This site on a bacterial site-specific integrase asks a binder to solve two chemical problems at once. One side presents lysine, arginine and hydroxyl groups, which need partners if they are to give up water. The other presents a tryptophan and a leucine-rich helix edged with charged residues. The binder is a three-helix minibinder of 70 residues that spans both. All structures and binding outcomes described here are computed predictions, not measurements.

Target sequence: MLDSFAEYLRFQNRSPATVKGYCADLIAFAAWFEQSNGDELTPQRLTPTDVREYRQFLLQRGAKPATINRHLAAIRAWIAWARANGLTDYNPTNGVKDVEQQKLAPQWLDKRQQAALLKELERDLAAARTEAAKRQAVRD

Starting binder sequence: SLRIILRILREGVNAIPPDDPDAIKDAIEDLFDLVHDLEQENDKYPSPDIQELIEFIPQLIDELEDILNS

Co-folded model of the target and the binder:
Amino acid sequence: MLDSFAEYLRFQNRSPATVKGYCADLIAFAAWFEQSNGDELTPQRLTPTDVREYRQFLLQRGAKPATINRHLAAIRAWIAWARANGLTDYNPTNGVKDVEQQKLAPQWLDKRQQAALLKELERDLAAARTEAAKRQAVRD
Amino acid sequence: SLRIILRILREGVNAIPPDDPDAIKDAIEDLFDLVHDLEQENDKYPSPDIQELIEFIPQLIDELEDILNS
């Protein structure tokens, strides 16, 4: 069940936090799917409509955009795992978009801390993009 | 810099009342979200500093979970 998916995520070099978080996200999604559809969640039963309805369900419960997008990423990774293992050749997550997400800063921090963290984080992310551009230019 | 980011996260974790489990759970969820977002960025534009941050955050999550389960 989830042990094989967790191992797949480790082979994809995901952080232990992401492995744990994605597995918990899938447990929540499976419970919602069974309640909504009356059937056990399998990769073969999942449709794009189910994924969009779950996104809407999380929106209606007031989940943060970052949390909704993490749940969607967990479902995409689970389908990628299922396809890699030959359980389905269909990807029901194609065309299902993330919700708009404007902040990287953790929300439990106060506003001053969020601003300072975001400033430093954006500086580091911008430096990484500049380094990638230098490497591409050298290749040309 | 990475050092400033790490200090802000540490101070923020240390400021959470240990007898407020909802605040602890909110912080844990935000930290899962942050690791996920940083991994997405690091996949596109690899950065040693972002990778080190990704490797540090699980320690904060473990600390908060230990408090929650104590």
């Amino acid at each position: 069940m989830l042990d094989s998916f967790a191992e797949y995520l480790r082979f994809q070099n995901r952080s232990p936090a992401t492995v744990k978080g994605y597995c918990a996200d899938l447990i929540a999604f499976a419970a919602w799917f069974e309640q909504s559809n009356g059937d056990e969640l399998t990769p073969q039963r999942l449709t794009p409509t189910d994924v969009r309805e779950y996104r809407q369900f999380l929106l209606q419960r007031g989940a943060k955009p970052a949390t909704i997008n993490r749940h969607l990423a967990a479902i995409r990774a689970w389908i990628a795992w299922a396809r890699a293992n030959g359980l389905t050749d269909y990807n029901p997550t194609n065309g299902v978009k993330d919700v708009e997400q404007q902040k990287l800063a953790p929300q439990w921090l106060d506003k001053r801390q969020q601003a300072a963290l975001l400033k430093e984080l954006e500086r580091d992310l911008a430096a990484a993009r500049t380094e990638a551009a230098k490497r591409q230019a050298v290749r040309d | 810099s990475l050092r400033i980011i790490l200090r802000i996260l540490r101070e923020g974790v240390n400021a959470i009342p240990p007898d407020d489990p909802d605040a602890i759970k909110d912080a844990i969820e935000d930290l899962f979200d942050l690791v996920h977002d940083l991994e997405q960025e690091n996949d596109k534009y690899p950065s040693p500093d972002i990778q080190e941050l990704i490797e540090f955050i699980p320690q904060l999550i473990d600390e908060l979970e230990d408090i929650l389960n104590s």

At the start, the binder's first helix lies along the target's Gln113 to Leu121. Its second helix runs from the target's Trp108, past Lys64 and Arg70, to Arg14, and its third touches the edges of the site. Each variant is made from the running best and compared with it. Substitutions always refer to the binder.

Under Pro58→Asp, predicted binding to the target is better. In the binder's third helix, proline only grazes the target's Ser15 and Ala17, whereas aspartate rests against Pro16 and hydrogen-bonds to the Ala17 backbone. Ala17 sits in the first turn of a target helix, where backbone NH groups lack partners, so a carboxylate plausibly serves as a cap. This variant becomes the running best.

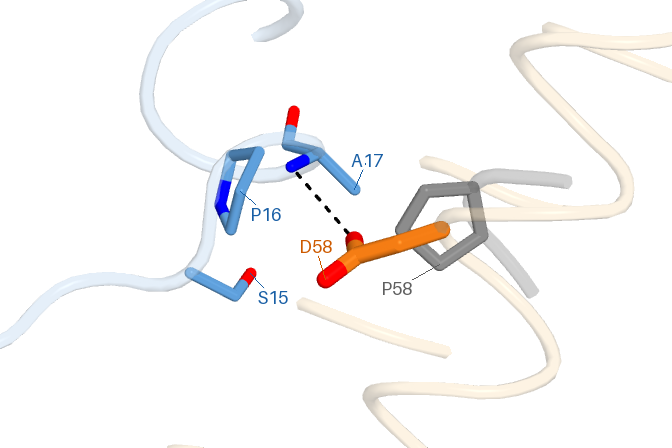
Pro58→Asp beside the target's Ser15, Pro16 and Ala17, with the old side chain gray, the new one orange and target residues blue. The close-ups each come from a single predicted structure, whose polar contacts are dashed; the discussion ignores those that don't recur across predictions.

Given Asp37→Tyr, Asp43→Gln and Tyr45→His, modelled binding drops. Position 37, in the second helix, trades a hydrogen bond with the target's Gln101 for contact with Leu125. Neutral Gln43 loses the salt bridge to the target's Arg14, while His45, in the following loop, meets Ala128, Arg129 and Ala132 as tyrosine did. The lost charge pair is one possible cause, but the substitutions are not separated, and none is kept.

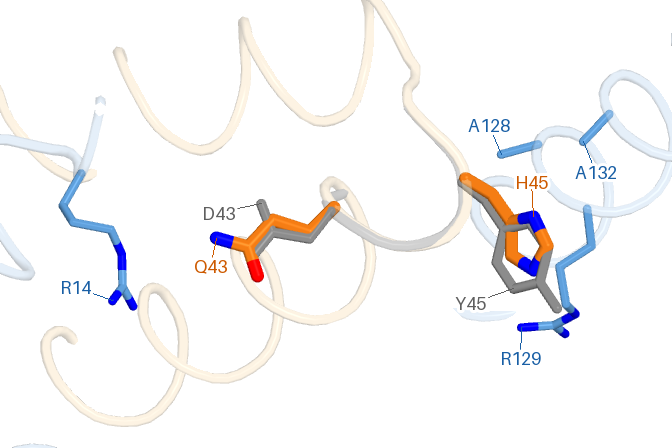
Tyr45→His and Asp43→Gln with the target's Arg14, Ala128, Arg129 and Ala132.

If the binder carries Asp30→Ile, it is expected to bind far less strongly. This second-helix aspartate forms a salt bridge with the target's Lys64 and hydrogen-bonds to the backbone of Gln107 and Trp108. Isoleucine still touches the target's Pro106 and Trp108 but can make none of those polar bonds. Despite its nonpolar neighbours, the position appears to need a group that satisfies the loop backbone. Asp30 stays.

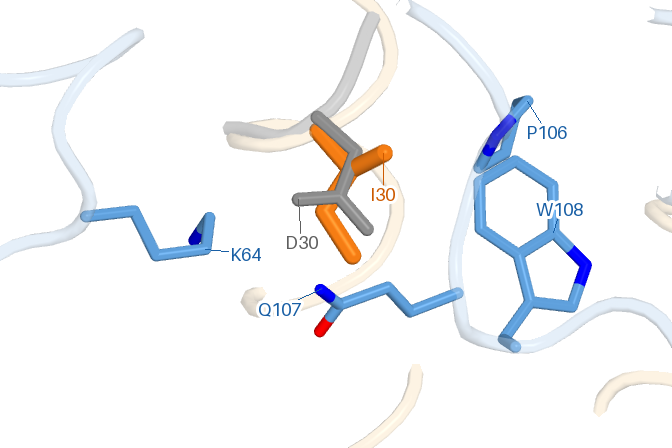
Asp30→Ile with the target's Lys64, Pro106, Gln107 and Trp108.

Under Phe32→Glu, predicted binding is worse. From the second helix, the ring lies across the target's Ala17, Lys20, Gly21 and Arg70. Glutamate retains only the Arg70 contact and forms no salt bridge there, while the binder's Glu29 and Asp33 lose theirs to Arg70 and Lys64, respectively, although Glu29 picks up Lys64. Another acid may be a poor match for a partly nonpolar patch already flanked by binder carboxylates. The variant is set aside.

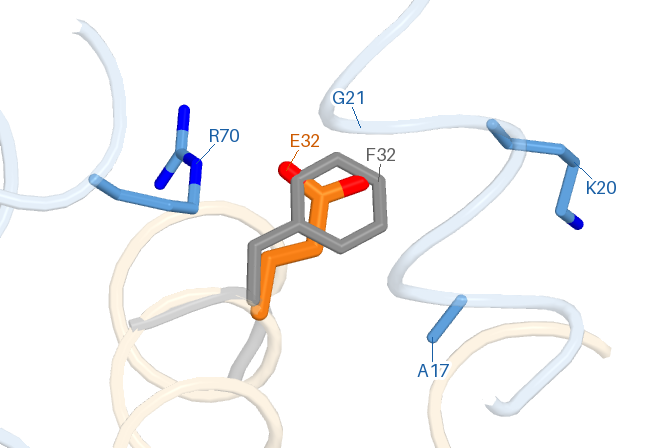
Phe32→Glu with the target's Ala17, Lys20, Gly21 and Arg70.

Given Leu38→Phe, computed binding drops sharply. Both side chains reach from the second helix to the target's Leu121, so the visible losses lie elsewhere. The binder's Leu9 leaves the target's Leu117, its Leu34 leaves Pro106, and its Asp30 loses the bond to the Trp108 backbone. The larger ring probably props apart surfaces that fit closely around leucine, which is retained.

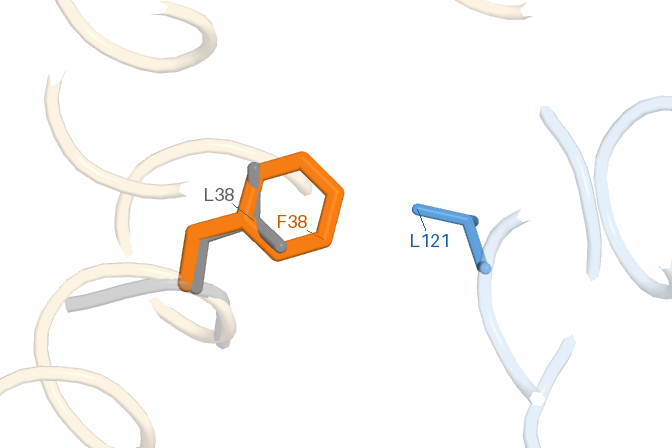
Leu38→Phe beside the target's Leu121.

With Leu2→Ile, the binder is predicted to bind more strongly. At the start of the first helix, leucine hardly reaches the target's Asp124, while the isoleucine residue hydrogen-bonds to it through its backbone. Since either residue has that backbone, the side chain may act indirectly by shifting the end of the helix. Ile2 joins the running best.

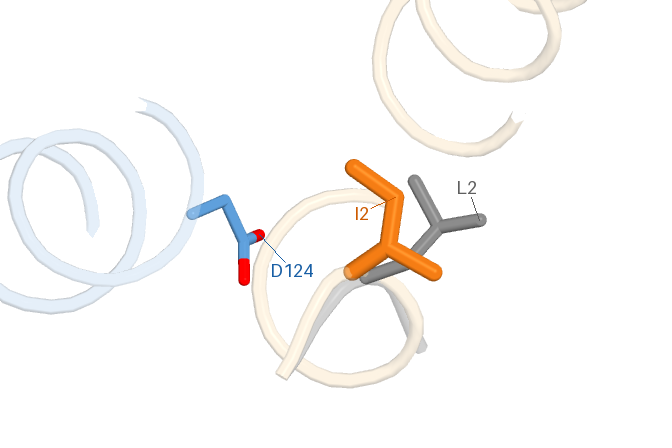
Leu2→Ile beside the target's Asp124.

Under Phe32→Met, Asp33→Asn and Asp37→Tyr, all in the second helix, modelled binding is better. Met32 only brushes the patch that phenylalanine covered. Asn33 gives up salt bridges to the target's Lys64 and Arg70 but hydrogen-bonds to Thr67 and Arg70, and the binder's Asp26 now pairs with Lys64. Tyr37 exchanges its predecessor's bond to the target's Gln101 for contact with Leu104 and Leu125, a natural setting for a ring. Tyr37 also appeared in an earlier, weaker variant, so its company matters, and no single substitution can take the credit. All three are carried forward.

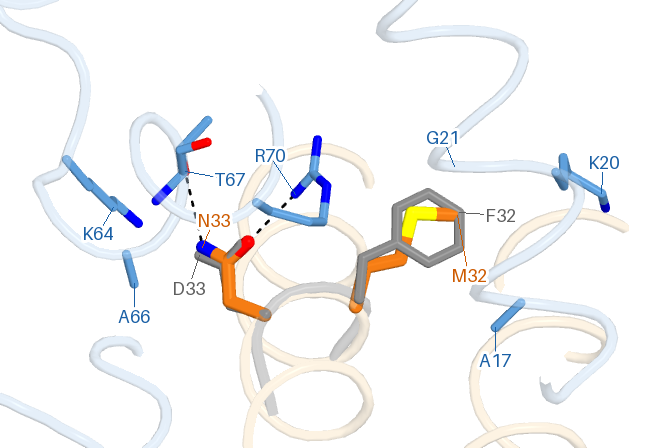
Asp33→Asn and Phe32→Met with the target's Ala17, Lys20, Gly21, Lys64, Thr67 and Arg70.

Given Ile24→Val, Asn33→Asp and His36→Phe, again in the second helix, predicted binding drops. Position 24 has no lasting target contact with either side chain. Asp33 restores a salt bridge to the target's Arg70, but the binder's Asp26 loses Lys64. Phe36 spreads over the target's Tyr22, Asn69, Arg70 and Ala73, yet cannot make histidine's hydrogen bond to Tyr22. Wider contact may not repay the lost polar bonds, though their individual costs are unknown. The running best is unchanged.

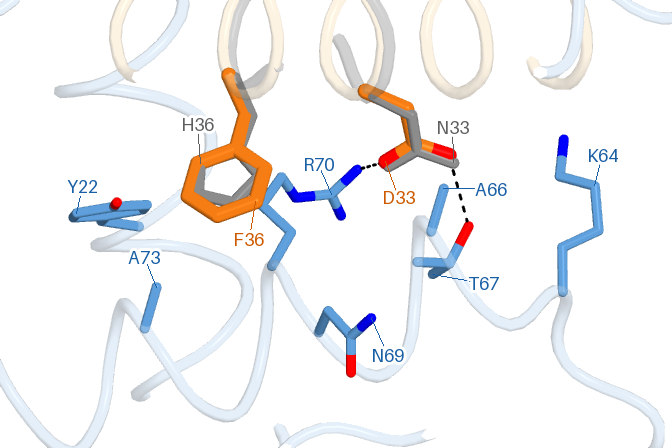
Asn33→Asp and His36→Phe with the target's Tyr22, Lys64, Thr67, Asn69, Arg70 and Ala73.

If the binder takes Ile5→Thr, Glu29→Gly and Asp62→Tyr, it is expected to bind less strongly. In the first helix, Ile5 nestles against the target's Leu117, Glu120 and Leu121, and threonine abandons these for a hydrogen bond to Asp124. Gly29 loses the bond to the target's Thr67, and Tyr62, in the third helix, finds no steady partner. Lost nonpolar burial and a helix-loosening glycine could each contribute. None of the three is kept.

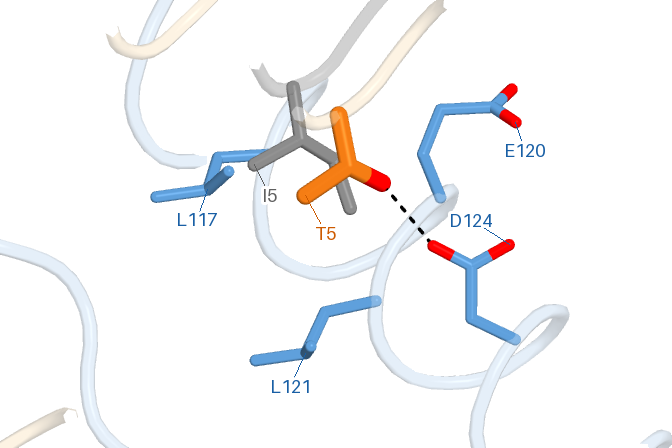
Ile5→Thr with the target's Leu117, Glu120, Leu121 and Asp124.

Under Glu11→Asp, Asp43→Glu and Asp62→Leu, computed binding is essentially unaffected. Position 11, in the first helix, only skims the target's Gln113 either way, and Leu62 loses a marginal contact with Lys20. Glu43 keeps the charge but not the salt bridge to the target's Arg14. That bridge therefore looks dispensable here, which weakens it as an explanation for the earlier drop with Gln43. The running best stands.

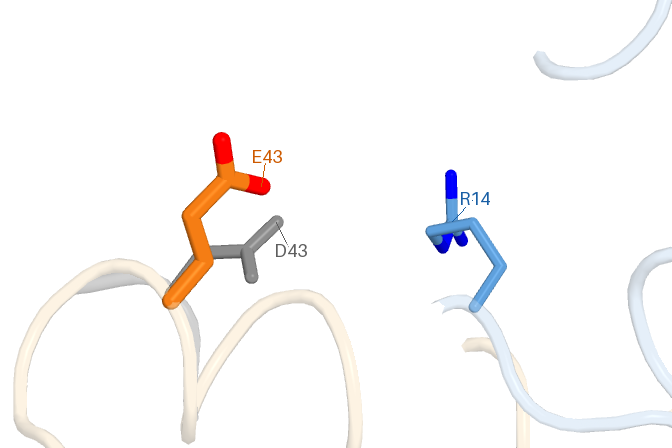
Asp43→Glu near the target's Arg14.

Given Met32→Tyr, Asn33→Asp and His36→Phe, modelled binding drops. Tyr32 makes fuller contact with the target's Ala17, Gly21 and Arg70, and Asp33 pairs with both Lys64 and Arg70. However, Phe36 again forfeits the bond to the target's Tyr22, and the binder's Asp26 and Glu29 again lose Lys64 and Thr67. Suspicion falls on Asp33 and Phe36, now shared by two weaker variants, without distinguishing between them. This variant is not taken forward.

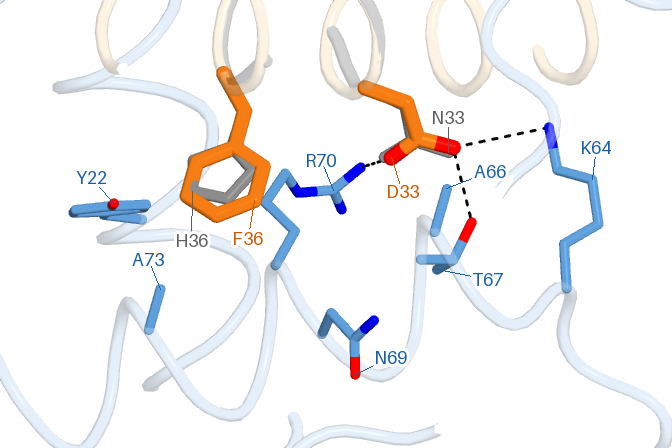
Asn33→Asp and His36→Phe among the target's Tyr22, Lys64, Thr67, Asn69, Arg70 and Ala73.

With His36→Glu, the binder is predicted to bind about as strongly. Glutamate preserves both the hydrogen bond to the target's Tyr22 and the contact with Arg70. Taken with the phenylalanine variants, this suggests that a partner for the tyrosine hydroxyl matters more than a ring at this position. His36 remains in the running best.

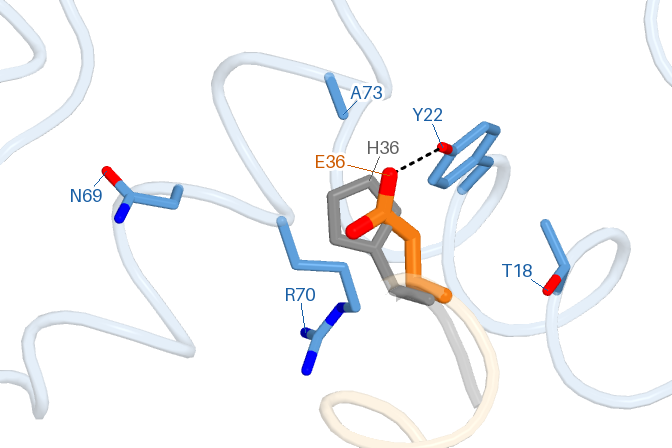
His36→Glu with the target's Thr18, Tyr22, Asn69, Arg70 and Ala73.

Under Ile8→Trp, Glu29→Tyr and Val35→Gln, predicted binding is far worse. Beforehand, Ile8 in the first helix fits against the target's Gln113, Ala116 and Leu117. In the second helix, Glu29 bonds to the target's Thr67 and Val35 lies lightly by Ser15 and Thr18. The variant cannot be placed reliably on the target, so its contacts offer no explanation. Crowding by tryptophan is only a guess, and all three substitutions are discarded.

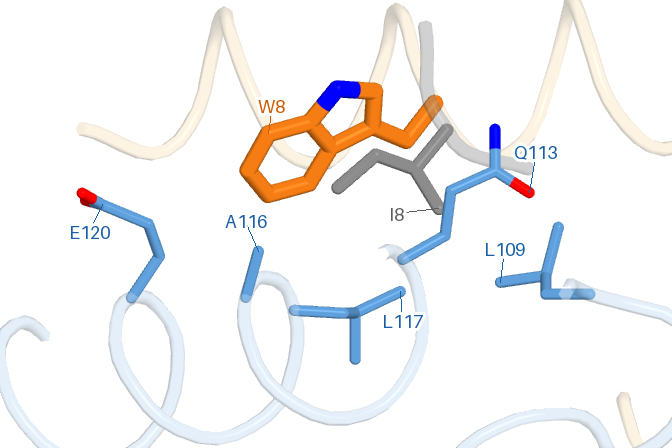
Ile8→Trp with the target's Leu109, Gln113, Ala116, Leu117 and Glu120.

Given Ile16→Val, Ala27→Leu and Ser47→Asn, computed binding drops steeply. Positions 16, in the first loop, and 27, in the second helix, still touch the target's Trp108, but the binder's Val13, Asp30 and Leu31 all lose contact with it. Asn47, in the second loop, adds a hydrogen bond to the target's Asp124 backbone. The pocket around the tryptophan seems to be distorted, perhaps because leucine fills space that alanine left free, although that substitution is not isolated. The running best is retained.

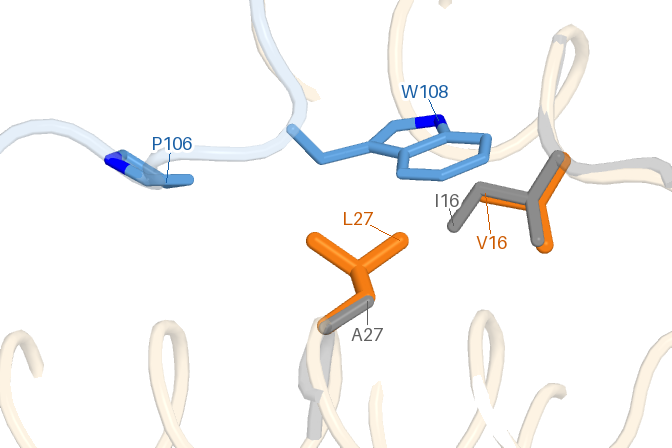
Ala27→Leu and Ile16→Val with the target's Pro106 and Trp108.

If the binder carries Glu39→Arg, it is expected to bind far less strongly. Late in the second helix, glutamate lies against the target's Arg14 and hydrogen-bonds to Thr18 and to both the side chain and backbone of Ser15. Arginine loses these bonds and brings its positive charge close to Arg14, while the binder's Asp58 loses its hold on the target's Ala17. Repulsion and the missing acceptor probably act together. Glu39 stays.

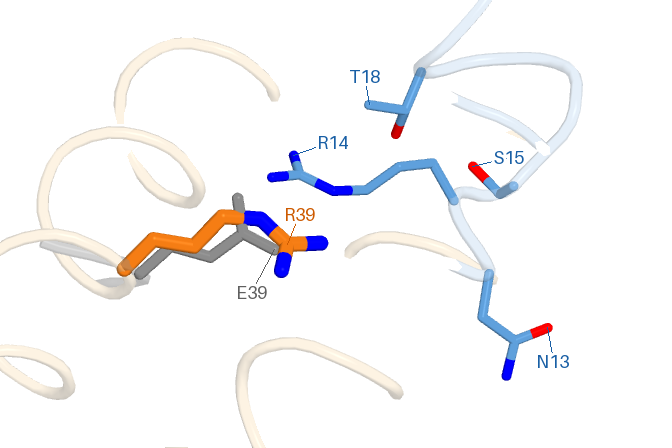
Glu39→Arg with the target's Asn13, Arg14, Ser15 and Thr18.

Under Leu9→His, modelled binding is much worse. This first-helix leucine rests on the target's Leu117. Histidine reaches Pro106 and Trp108 as well, but the binder's Leu34 loses its own contact with Pro106. A polar ring with no hydrogen-bond partner on the target is probably costly in this nonpolar cluster, however much it touches. Leu9 is kept.

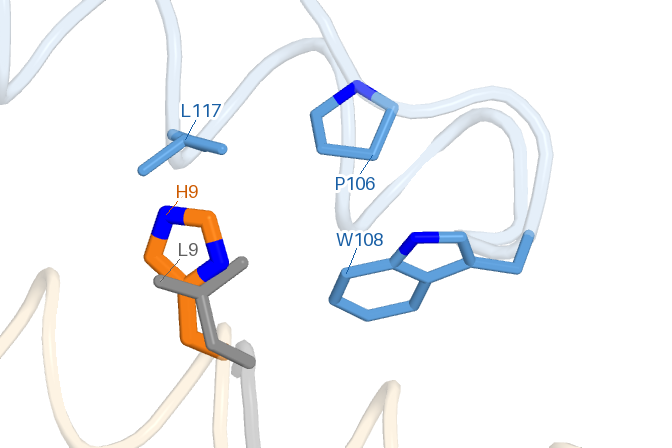
Leu9→His with the target's Pro106, Trp108 and Leu117.

The best design overall combines Leu2→Ile, Phe32→Met, Asp33→Asn, Asp37→Tyr and Pro58→Asp. Its predicted binding is far better than that of the starting design, and its interface is modelled with confidence.

Final binder sequence: SIRIILRILREGVNAIPPDDPDAIKDAIEDLMNLVHYLEQENDKYPSPDIQELIEFIDQLIDELEDILNS

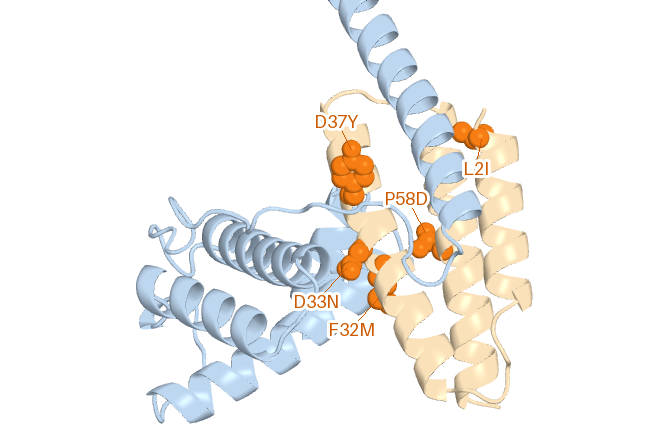
The final complex, with the target pale blue, the binder pale orange and the side chains that differ from the start as orange spheres.

The predictions favor a closely fitted nonpolar surface against the target's Pro106, Trp108, Leu117 and Leu121. On the binder, that means leucine at 9 and 38. Combined variants suggest, less firmly, keeping Ile5, Ile8 and the pocket formed by Val13, Ile16, Ala27 and Leu31. Ile2 is preferred where the first helix meets the target's Asp124.

They also favor carboxylates that meet target backbone: the binder's Asp30 at the Gln107 loop and Lys64, Glu39 at Ser15 and Thr18, and Asp58 at Ala17. Binder position 36 appears to want a hydrogen-bonding partner for the target's Tyr22, with histidine or glutamate serving about equally. Met32, Asn33 and Tyr37 are supported as a set, while positions 11, 43 and 62 seem tolerant of the changes tried together there.

The changes to avoid, on these predictions, are extra bulk or polar rings in the nonpolar cluster, a hydrocarbon side chain at 30, an acid at 32 and a positive charge facing the target's Arg14. Added contacts and salt bridges are a poor guide on their own, since several variants gain them and are still predicted to bind less well.